# Single-residue replacements in an antibody Fv modelled against a cullin neddylation domain

The target is a cullin neddylation domain-containing protein from Tylenchina, and the sequence used may be a single domain of it.

Target: MDLLKLQTAIKSDGENKKEQQEIEQSLEEDRKVVIQAAIVRVMKMRKKLQHNTLITEVVEQVTIRFQPRINLIKKCIDLLMEKEYIKRDEEEKNAYELFLRFSLLLGDVLLGQ

Starting Fv: VH: EVKLVESEGGLVQPGSSMKFSCTASGFNFELHQMAWVRQVPGKGLEWVANIGILPNDIDYLDSLKSRFIISRDNAKNILYLQMSSLKSEDTATYYCARRSIRQGFPYWGQGTTLTVSS VL: DIVMTQSQKFMSTSVGDRVSVTCKASQNIGNYLAWYQQKPGQSPKALIYSASTRHSGVPDRFTGSGSGTDFTLTINNVQSEDLAYFCQQYYSSKGTFGGGTKLEIK

The two are predicted to dock like this:
Amino acid sequence: MDLLKLQTAIKSDGENKKEQQEIEQSLEEDRKVVIQAAIVRVMKMRKKLQHNTLITEVVEQVTIRFQPRINLIKKCIDLLMEKEYIKRDEEEKNAYELFLRFSLLLGDVLLGQ
Amino acid sequence: EVKLVESEGGLVQPGSSMKFSCTASGFNFELHQMAWVRQVPGKGLEWVANIGILPNDIDYLDSLKSRFIISRDNAKNILYLQMSSLKSEDTATYYCARRSIRQGFPYWGQGTTLTVSS
Amino acid sequence: DIVMTQSQKFMSTSVGDRVSVTCKASQNIGNYLAWYQQKPGQSPKALIYSASTRHSGVPDRFTGSGSGTDFTLTINNVQSEDLAYFCQQYYSSKGTFGGGTKLEIK
């Protein structure tokens, strides 16, 4: 019976750790969606915006839901540039603008709004 | 409850230095922009400086840039204003304020008075 | 720099009156306009942001209007504690204030 108790305890601990990690990953992905939605919403309203101002305005919008990490916001900006929703401004290196196709079309499909 | 409390004011001579602090509570200080605004007795409001949430995100009124330094300690929830080479025209009530891109200055401290006089 | 002008420095009024305080920006600032109230010996209190949105707890007798360059704060049912009003643009990071309008209550 002692070996069976040990095997049962080991499996339970391992399954709990894996489940906890999956929950944390799911929470992070949900937060990324909220942050990306906020970035697009801000960029649609502002058209062109400095890096620091974009981050700050996103923080202001998101804080009502959760306390965002600034590095996660920066990661989401990079993701949106990879997806070609936003780009660096040609004249102002510290600024962003929407890609032309999203400035003319509804970008709300990403946000579900 | 958002609360901003400035340090005690003072009377100083021209050419002196002075440092104000503002203790913040009731919100996540490191995620909010902060500002100093001053008011000369019987006159209007004059923006002094902003400090953002990112390193080196600082702006000053151009005429004060060489003499005033805004800083923050996010671990202690304190905003600072270091003032040097003080002049009689720096005599004012100084307000600590929370800055918002969306709302302007939604929260203000009670103010602290600097008097620069011989 | 964006200059904010409140052309009326003083306005005479009585309790119960309706008063309009004007503010003009030197360039288009969209709706990035705030109004503040200041009573003697007190710090400014935020009333209006985004030109027309009241802060929480601000009575509906305070109404903001306008966009672009011309803005108005309308105060219905003026009360004895209504003293000074300032506009501010926050379109730029170097937010500037109007010179203020002081109500003289009869």

The site is mostly helical, running from target Asn52 through Thr56 and Glu60 to a loop at Gln67, and also taking in Arg46 and Ile70. All three heavy CDRs contact it in the starting model, while light Tyr32 hydrogen-bonds to target Arg46.

All structures and binding effects here are computed and would need confirming by experiment. Numbering is sequential along each chain, and antibody residues are labelled heavy or light. Each mutant is built on and compared with the template, meaning the best design so far.

## 1. Heavy D57R

Under heavy D57R, interaction with the target is predicted to be disfavoured. Heavy Asp57, in CDR-H2, rests against target Asn52. The arginine instead lies against target Asp30, Val33 and Val34, forming a salt bridge with Asp30, and the Fv adopts a different pose. The new charge pair apparently does not compensate for leaving the original arrangement. The starting design remains the template.

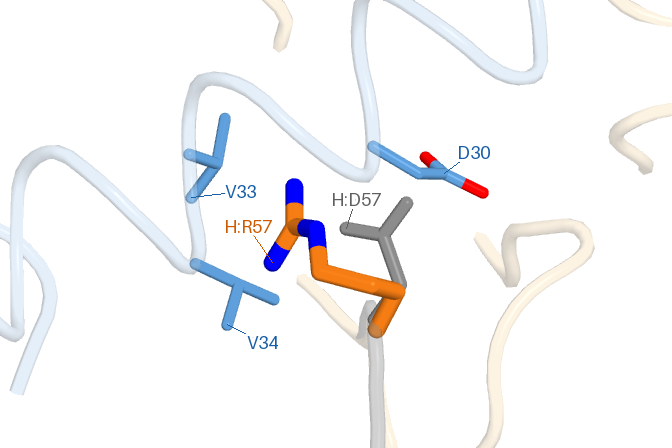
Heavy D57R beside target Asp30, Val33 and Val34, with the old binder overlaid on the new pose (old side chain gray, new orange, target residues blue). Only one of the repeated predictions is pictured each time, with dashes for its possible hydrogen bonds; the text goes by what most predictions agree on, which may be fewer bonds.

## 2. Heavy I101N

Grafting heavy I101N onto the template improves its predicted grip. In CDR-H3, the isoleucine packs against target Thr53, Thr56 and Glu57. Asparagine gives up the threonine contacts but hydrogen-bonds to Glu57, and the backbone bond to target Glu60 survives. Heavy Gln33 also gains a hydrogen bond to Glu60. A small amide probably suits this acidic surface better than a hydrocarbon does. The replacement is carried forward.

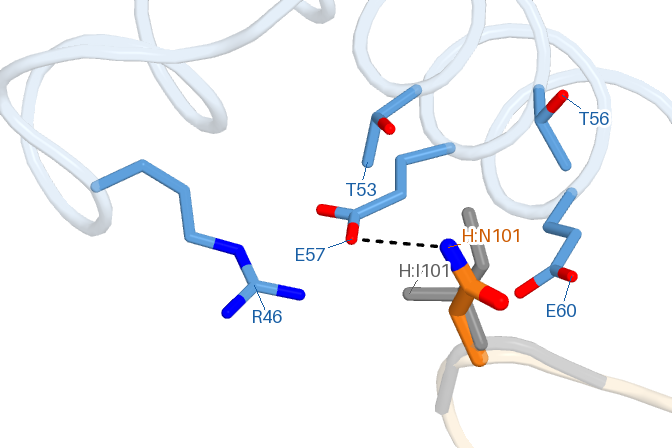
Heavy I101N with target Arg46, Thr53, Thr56, Glu57 and Glu60.

## 3. Heavy R102F

For heavy R102F, computed affinity improves over the template. The arginine, also in CDR-H3, holds target Glu60 only through a backbone hydrogen bond. Phenylalanine trades that bond for packing against target Met45, Glu57, Glu60 and Gln61. Covering the methionine and the aliphatic parts of its polar neighbours seems to outweigh the loss of heavy Leu31 contacts with target Pro68 and Ile70, and of heavy Ile53 with Ile70. This mutant becomes the template.

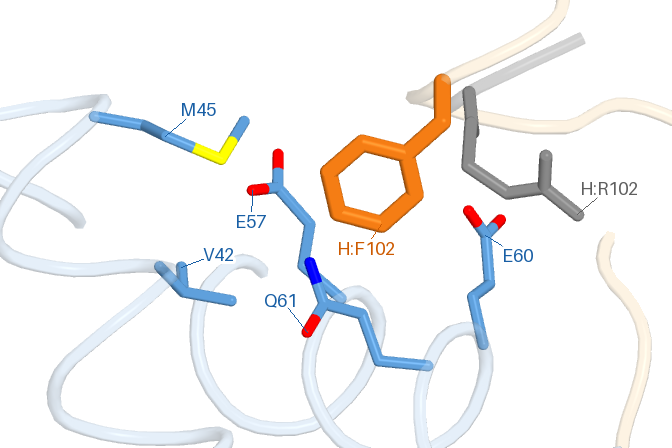
Heavy R102F with target Val42, Met45, Glu57, Glu60 and Gln61.

## 4. Heavy N28T

With heavy N28T, predicted binding is essentially unaffected. The CDR-H1 asparagine both touches and hydrogen-bonds to target Gln67, whereas threonine keeps only the packing. The bond to this loop therefore appears to add little. The template retains asparagine.

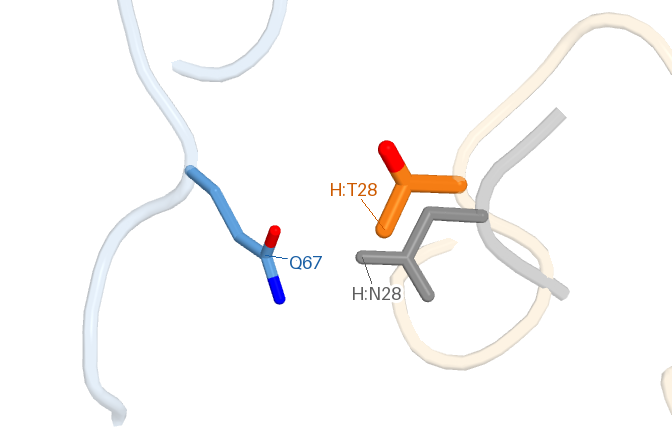
Heavy N28T with target Gln67.

## 5. Heavy Q33Y

Introducing heavy Q33Y greatly loosens the modelled grip. Glutamine and tyrosine both pack against target Thr56 from CDR-H1, so the contacts do not explain the decline. The rigid ring may simply be harder to accommodate. The mutant is discarded.

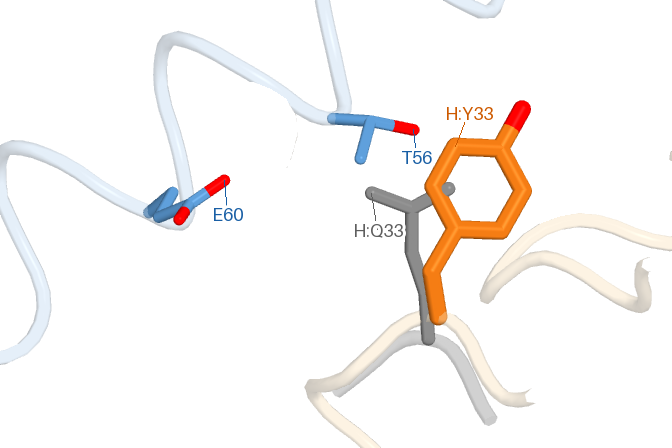
Heavy Q33Y with target Thr56 and Glu60.

## 6. Light Y32D

Predicted affinity rises with light Y32D. In the template, this CDR-L1 tyrosine only leans against target Arg46, while aspartate forms a salt bridge with it. Complementing the positive charge is the likely source of the gain. The replacement joins the template.

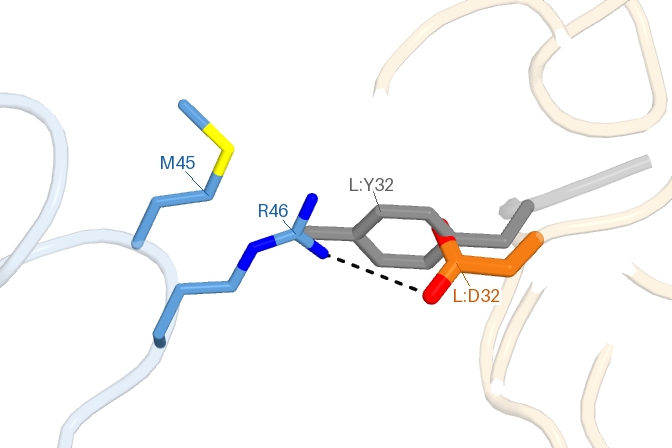
Light Y32D with target Met45 and Arg46.

## 7. Heavy L54F

Heavy L54F is expected to leave the interaction about the same. From CDR-H2, leucine and phenylalanine each contact target Asn52, Ile55 and Ile70. This largely hydrophobic patch seems to accept either, and the larger side chain finds no new partner. Leucine stays.

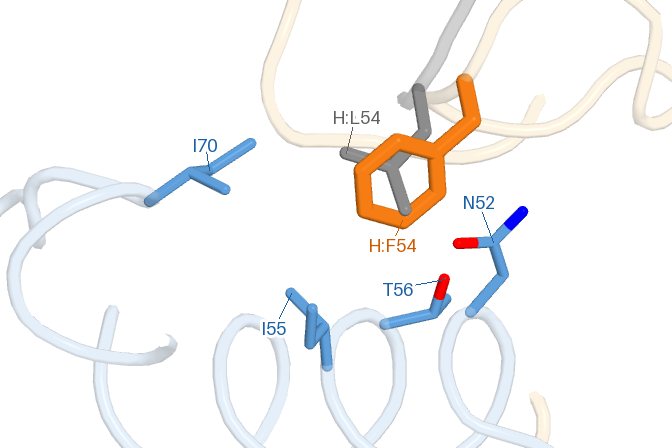
Heavy L54F with target Asn52, Ile55, Thr56 and Ile70.

## 8. Heavy H32S

Adding heavy H32S leaves the computed grip practically unchanged. The CDR-H1 histidine only grazes target Thr63, and serine makes no persistent contact, so there is probably little to lose. The template is unchanged.

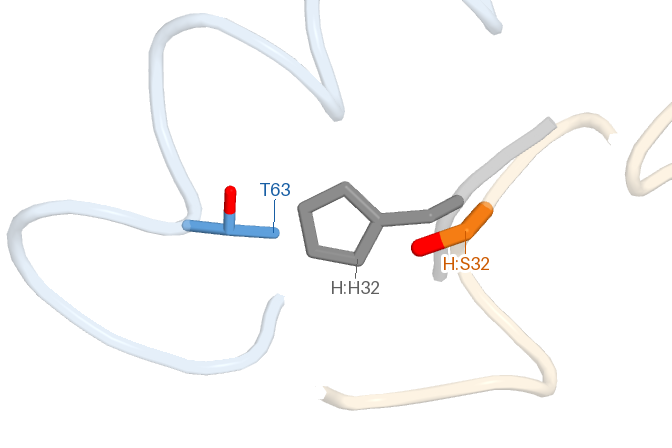
Heavy H32S with target Thr63.

## 9. Heavy F102H

For heavy F102H, predicted affinity declines from the template. Histidine packs against target Glu60 and forms a backbone hydrogen bond to it, but loses the phenylalanine's contacts with target Met45, Glu57 and Gln61. Heavy Leu31 regains target Pro68 and heavy Gln33 bonds to Glu60, without making up the difference. A smaller, polar ring appears to cover this surface less well. Phenylalanine is kept.

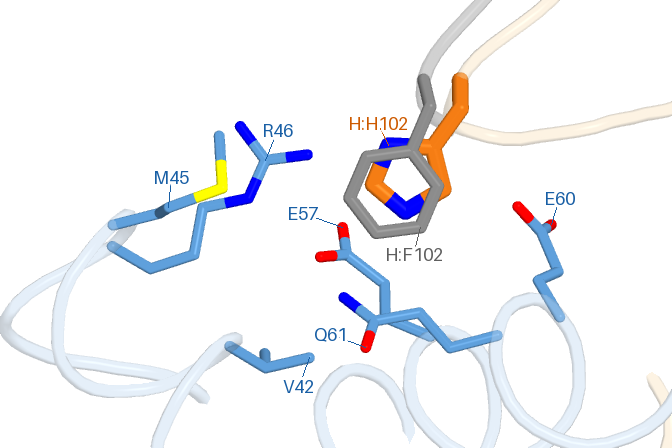
Heavy F102H with target Met45, Glu57, Glu60, Gln61 and nearby residues.

## 10. Heavy N101R

Under heavy N101R, interaction is predicted to be strongly disfavoured. In the current template, the asparagine hydrogen-bonds to target Glu57, and its backbone to target Arg46 and Glu60. Arginine forms a salt bridge with Glu57, touches target Thr53 and keeps the Glu60 bond. However, it loses the bond to Arg46 and brings its own positive charge close to that residue, a repulsion that plausibly outweighs the salt bridge. The mutant is not retained.

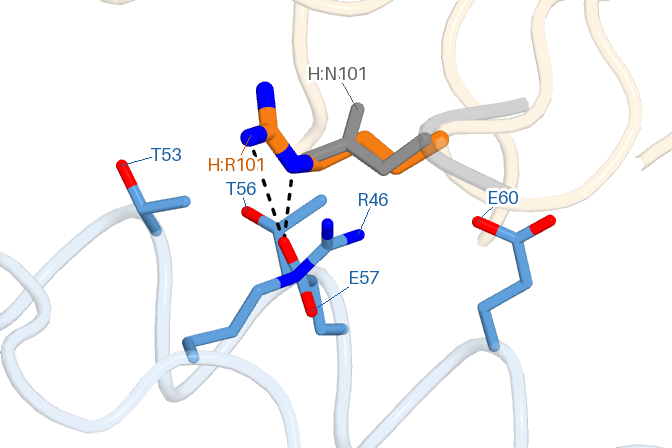
Heavy N101R with target Arg46, Thr53, Thr56, Glu57 and Glu60.

## 11. Heavy S100R

Grafting heavy S100R onto the template sharply weakens its predicted hold. The CDR-H3 serine hydrogen-bonds to target Glu60, whereas arginine forms salt bridges with both Glu57 and Glu60. Meanwhile, heavy Leu31 loses target Thr63 and heavy Phe102 loses target Gln61. The long side chain may disturb the surrounding fit at a cost that charge pairing cannot repay. Serine stays.

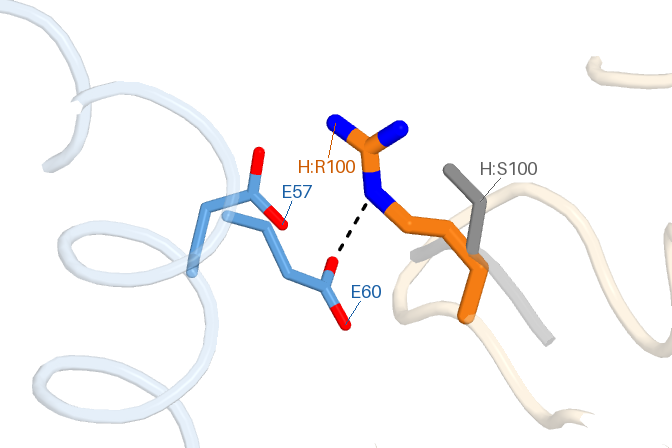
Heavy S100R with target Glu57 and Glu60.

## 12. Heavy F102S

Computed affinity falls with heavy F102S. The ring's packing against target Met45, Glu57, Glu60 and Gln61 shrinks to a faint touch on Glu60. Heavy Gln33 gains a hydrogen bond to Glu60 and heavy Ile53 recovers target Ile70. As with histidine, these gains seem insufficient to replace broad nonpolar coverage. The template stands.

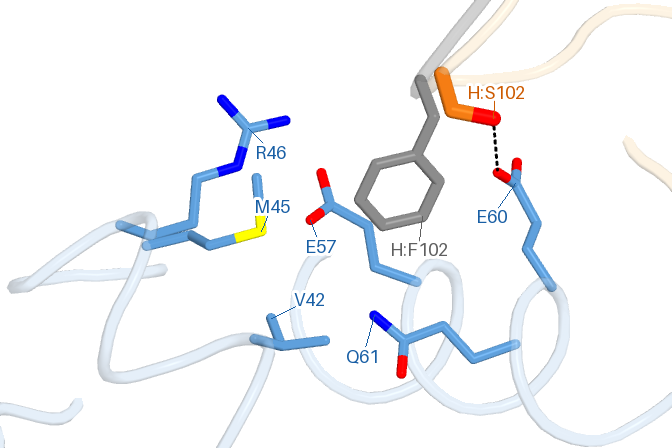
Heavy F102S with target Met45, Glu57, Glu60, Gln61 and nearby residues.

## 13. Heavy Q33E

With heavy Q33E, predicted binding is heavily disfavoured. Glutamine packs against target Thr56, but the mutant cannot be placed reliably, so its contacts are unknown. A carboxylate near target Glu60 could be repelled. Together with the tyrosine result, this suggests that both size and charge matter here. Glutamine is retained.

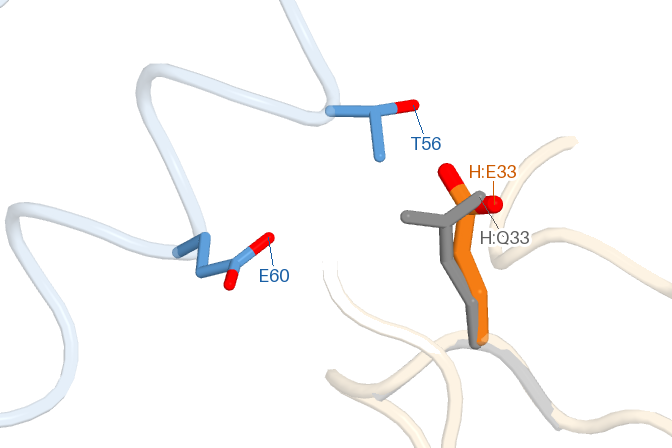
Heavy Q33E overlaid on the earlier design's pose, with target Thr56 and Glu60.

## 14. Heavy S100P

Introducing heavy S100P greatly weakens the expected grip, and the complex has no dependable pose. Proline lacks the hydroxyl that serine offers target Glu60, and its ring may distort CDR-H3. With arginine also faring poorly, the position seems to call for a small hydrogen-bond donor. The mutant is set aside.

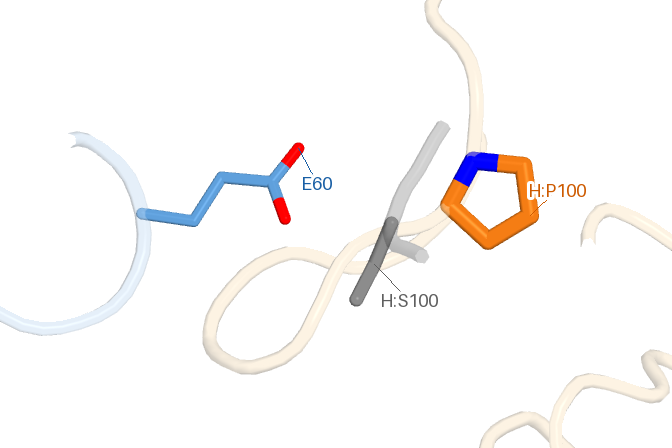
Heavy S100P with target Glu60.

## 15. Heavy D57E

For heavy D57E, predicted affinity shows no clear departure from the template. The aspartate now only brushes target Thr56, while the longer glutamate reaches target Asn52, packing against it and forming a hydrogen bond. The contacts do not explain why this brings no benefit. Aspartate stays.

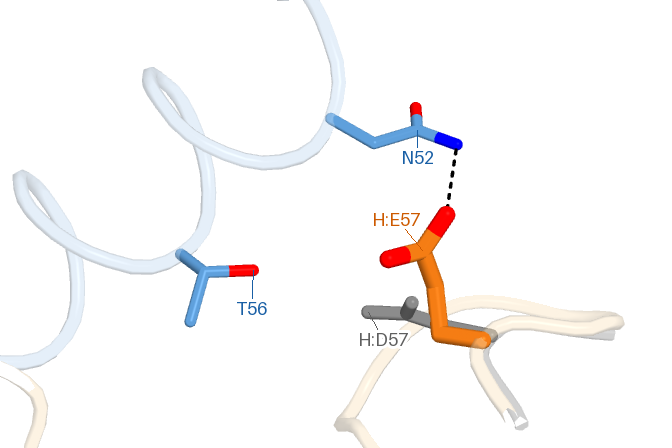
Heavy D57E with target Asn52 and Thr56.

## Resulting design

The best design carries heavy I101N + heavy R102F + light Y32D. It is predicted to bind far better than the starting Fv, and its interface is modelled with confidence.

Final Fv: VH: EVKLVESEGGLVQPGSSMKFSCTASGFNFELHQMAWVRQVPGKGLEWVANIGILPNDIDYLDSLKSRFIISRDNAKNILYLQMSSLKSEDTATYYCARRSNFQGFPYWGQGTTLTVSS VL: DIVMTQSQKFMSTSVGDRVSVTCKASQNIGNDLAWYQQKPGQSPKALIYSASTRHSGVPDRFTGSGSGTDFTLTINNVQSEDLAYFCQQYYSSKGTFGGGTKLEIK

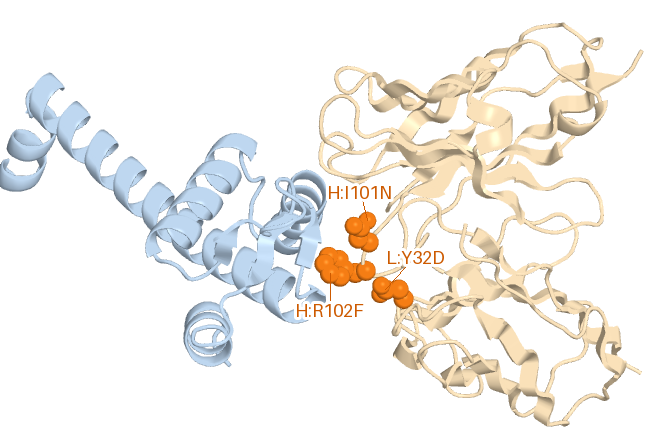
The whole final complex, with the target pale blue, the binder pale orange and the side chains that differ from the start as orange spheres.

## What the target favours

The predictions favour an interface centred on CDR-H3. Heavy position 100 prefers a small hydroxyl for target Glu60, and heavy 101 a neutral amide for target Glu57. Heavy 102 prefers a hydrophobic ring spanning target Met45, Glu57, Glu60 and Gln61. An acidic side chain at light 32 complements target Arg46, and glutamine is favoured at heavy 33, against target Thr56.

Around this core, heavy Leu31 and Ile53 pack on target Val59, and heavy 54 accepts leucine or phenylalanine against target Ile55 and Ile70. Heavy 28 and 32 tolerate the small polar replacements tried, and heavy 57 takes either acid.

The models argue against arginine at heavy 57, 100 or 101, even though it forms a salt bridge in every case. They also disfavour proline at heavy 100, tyrosine or glutamate at heavy 33, and smaller polar side chains at heavy 102.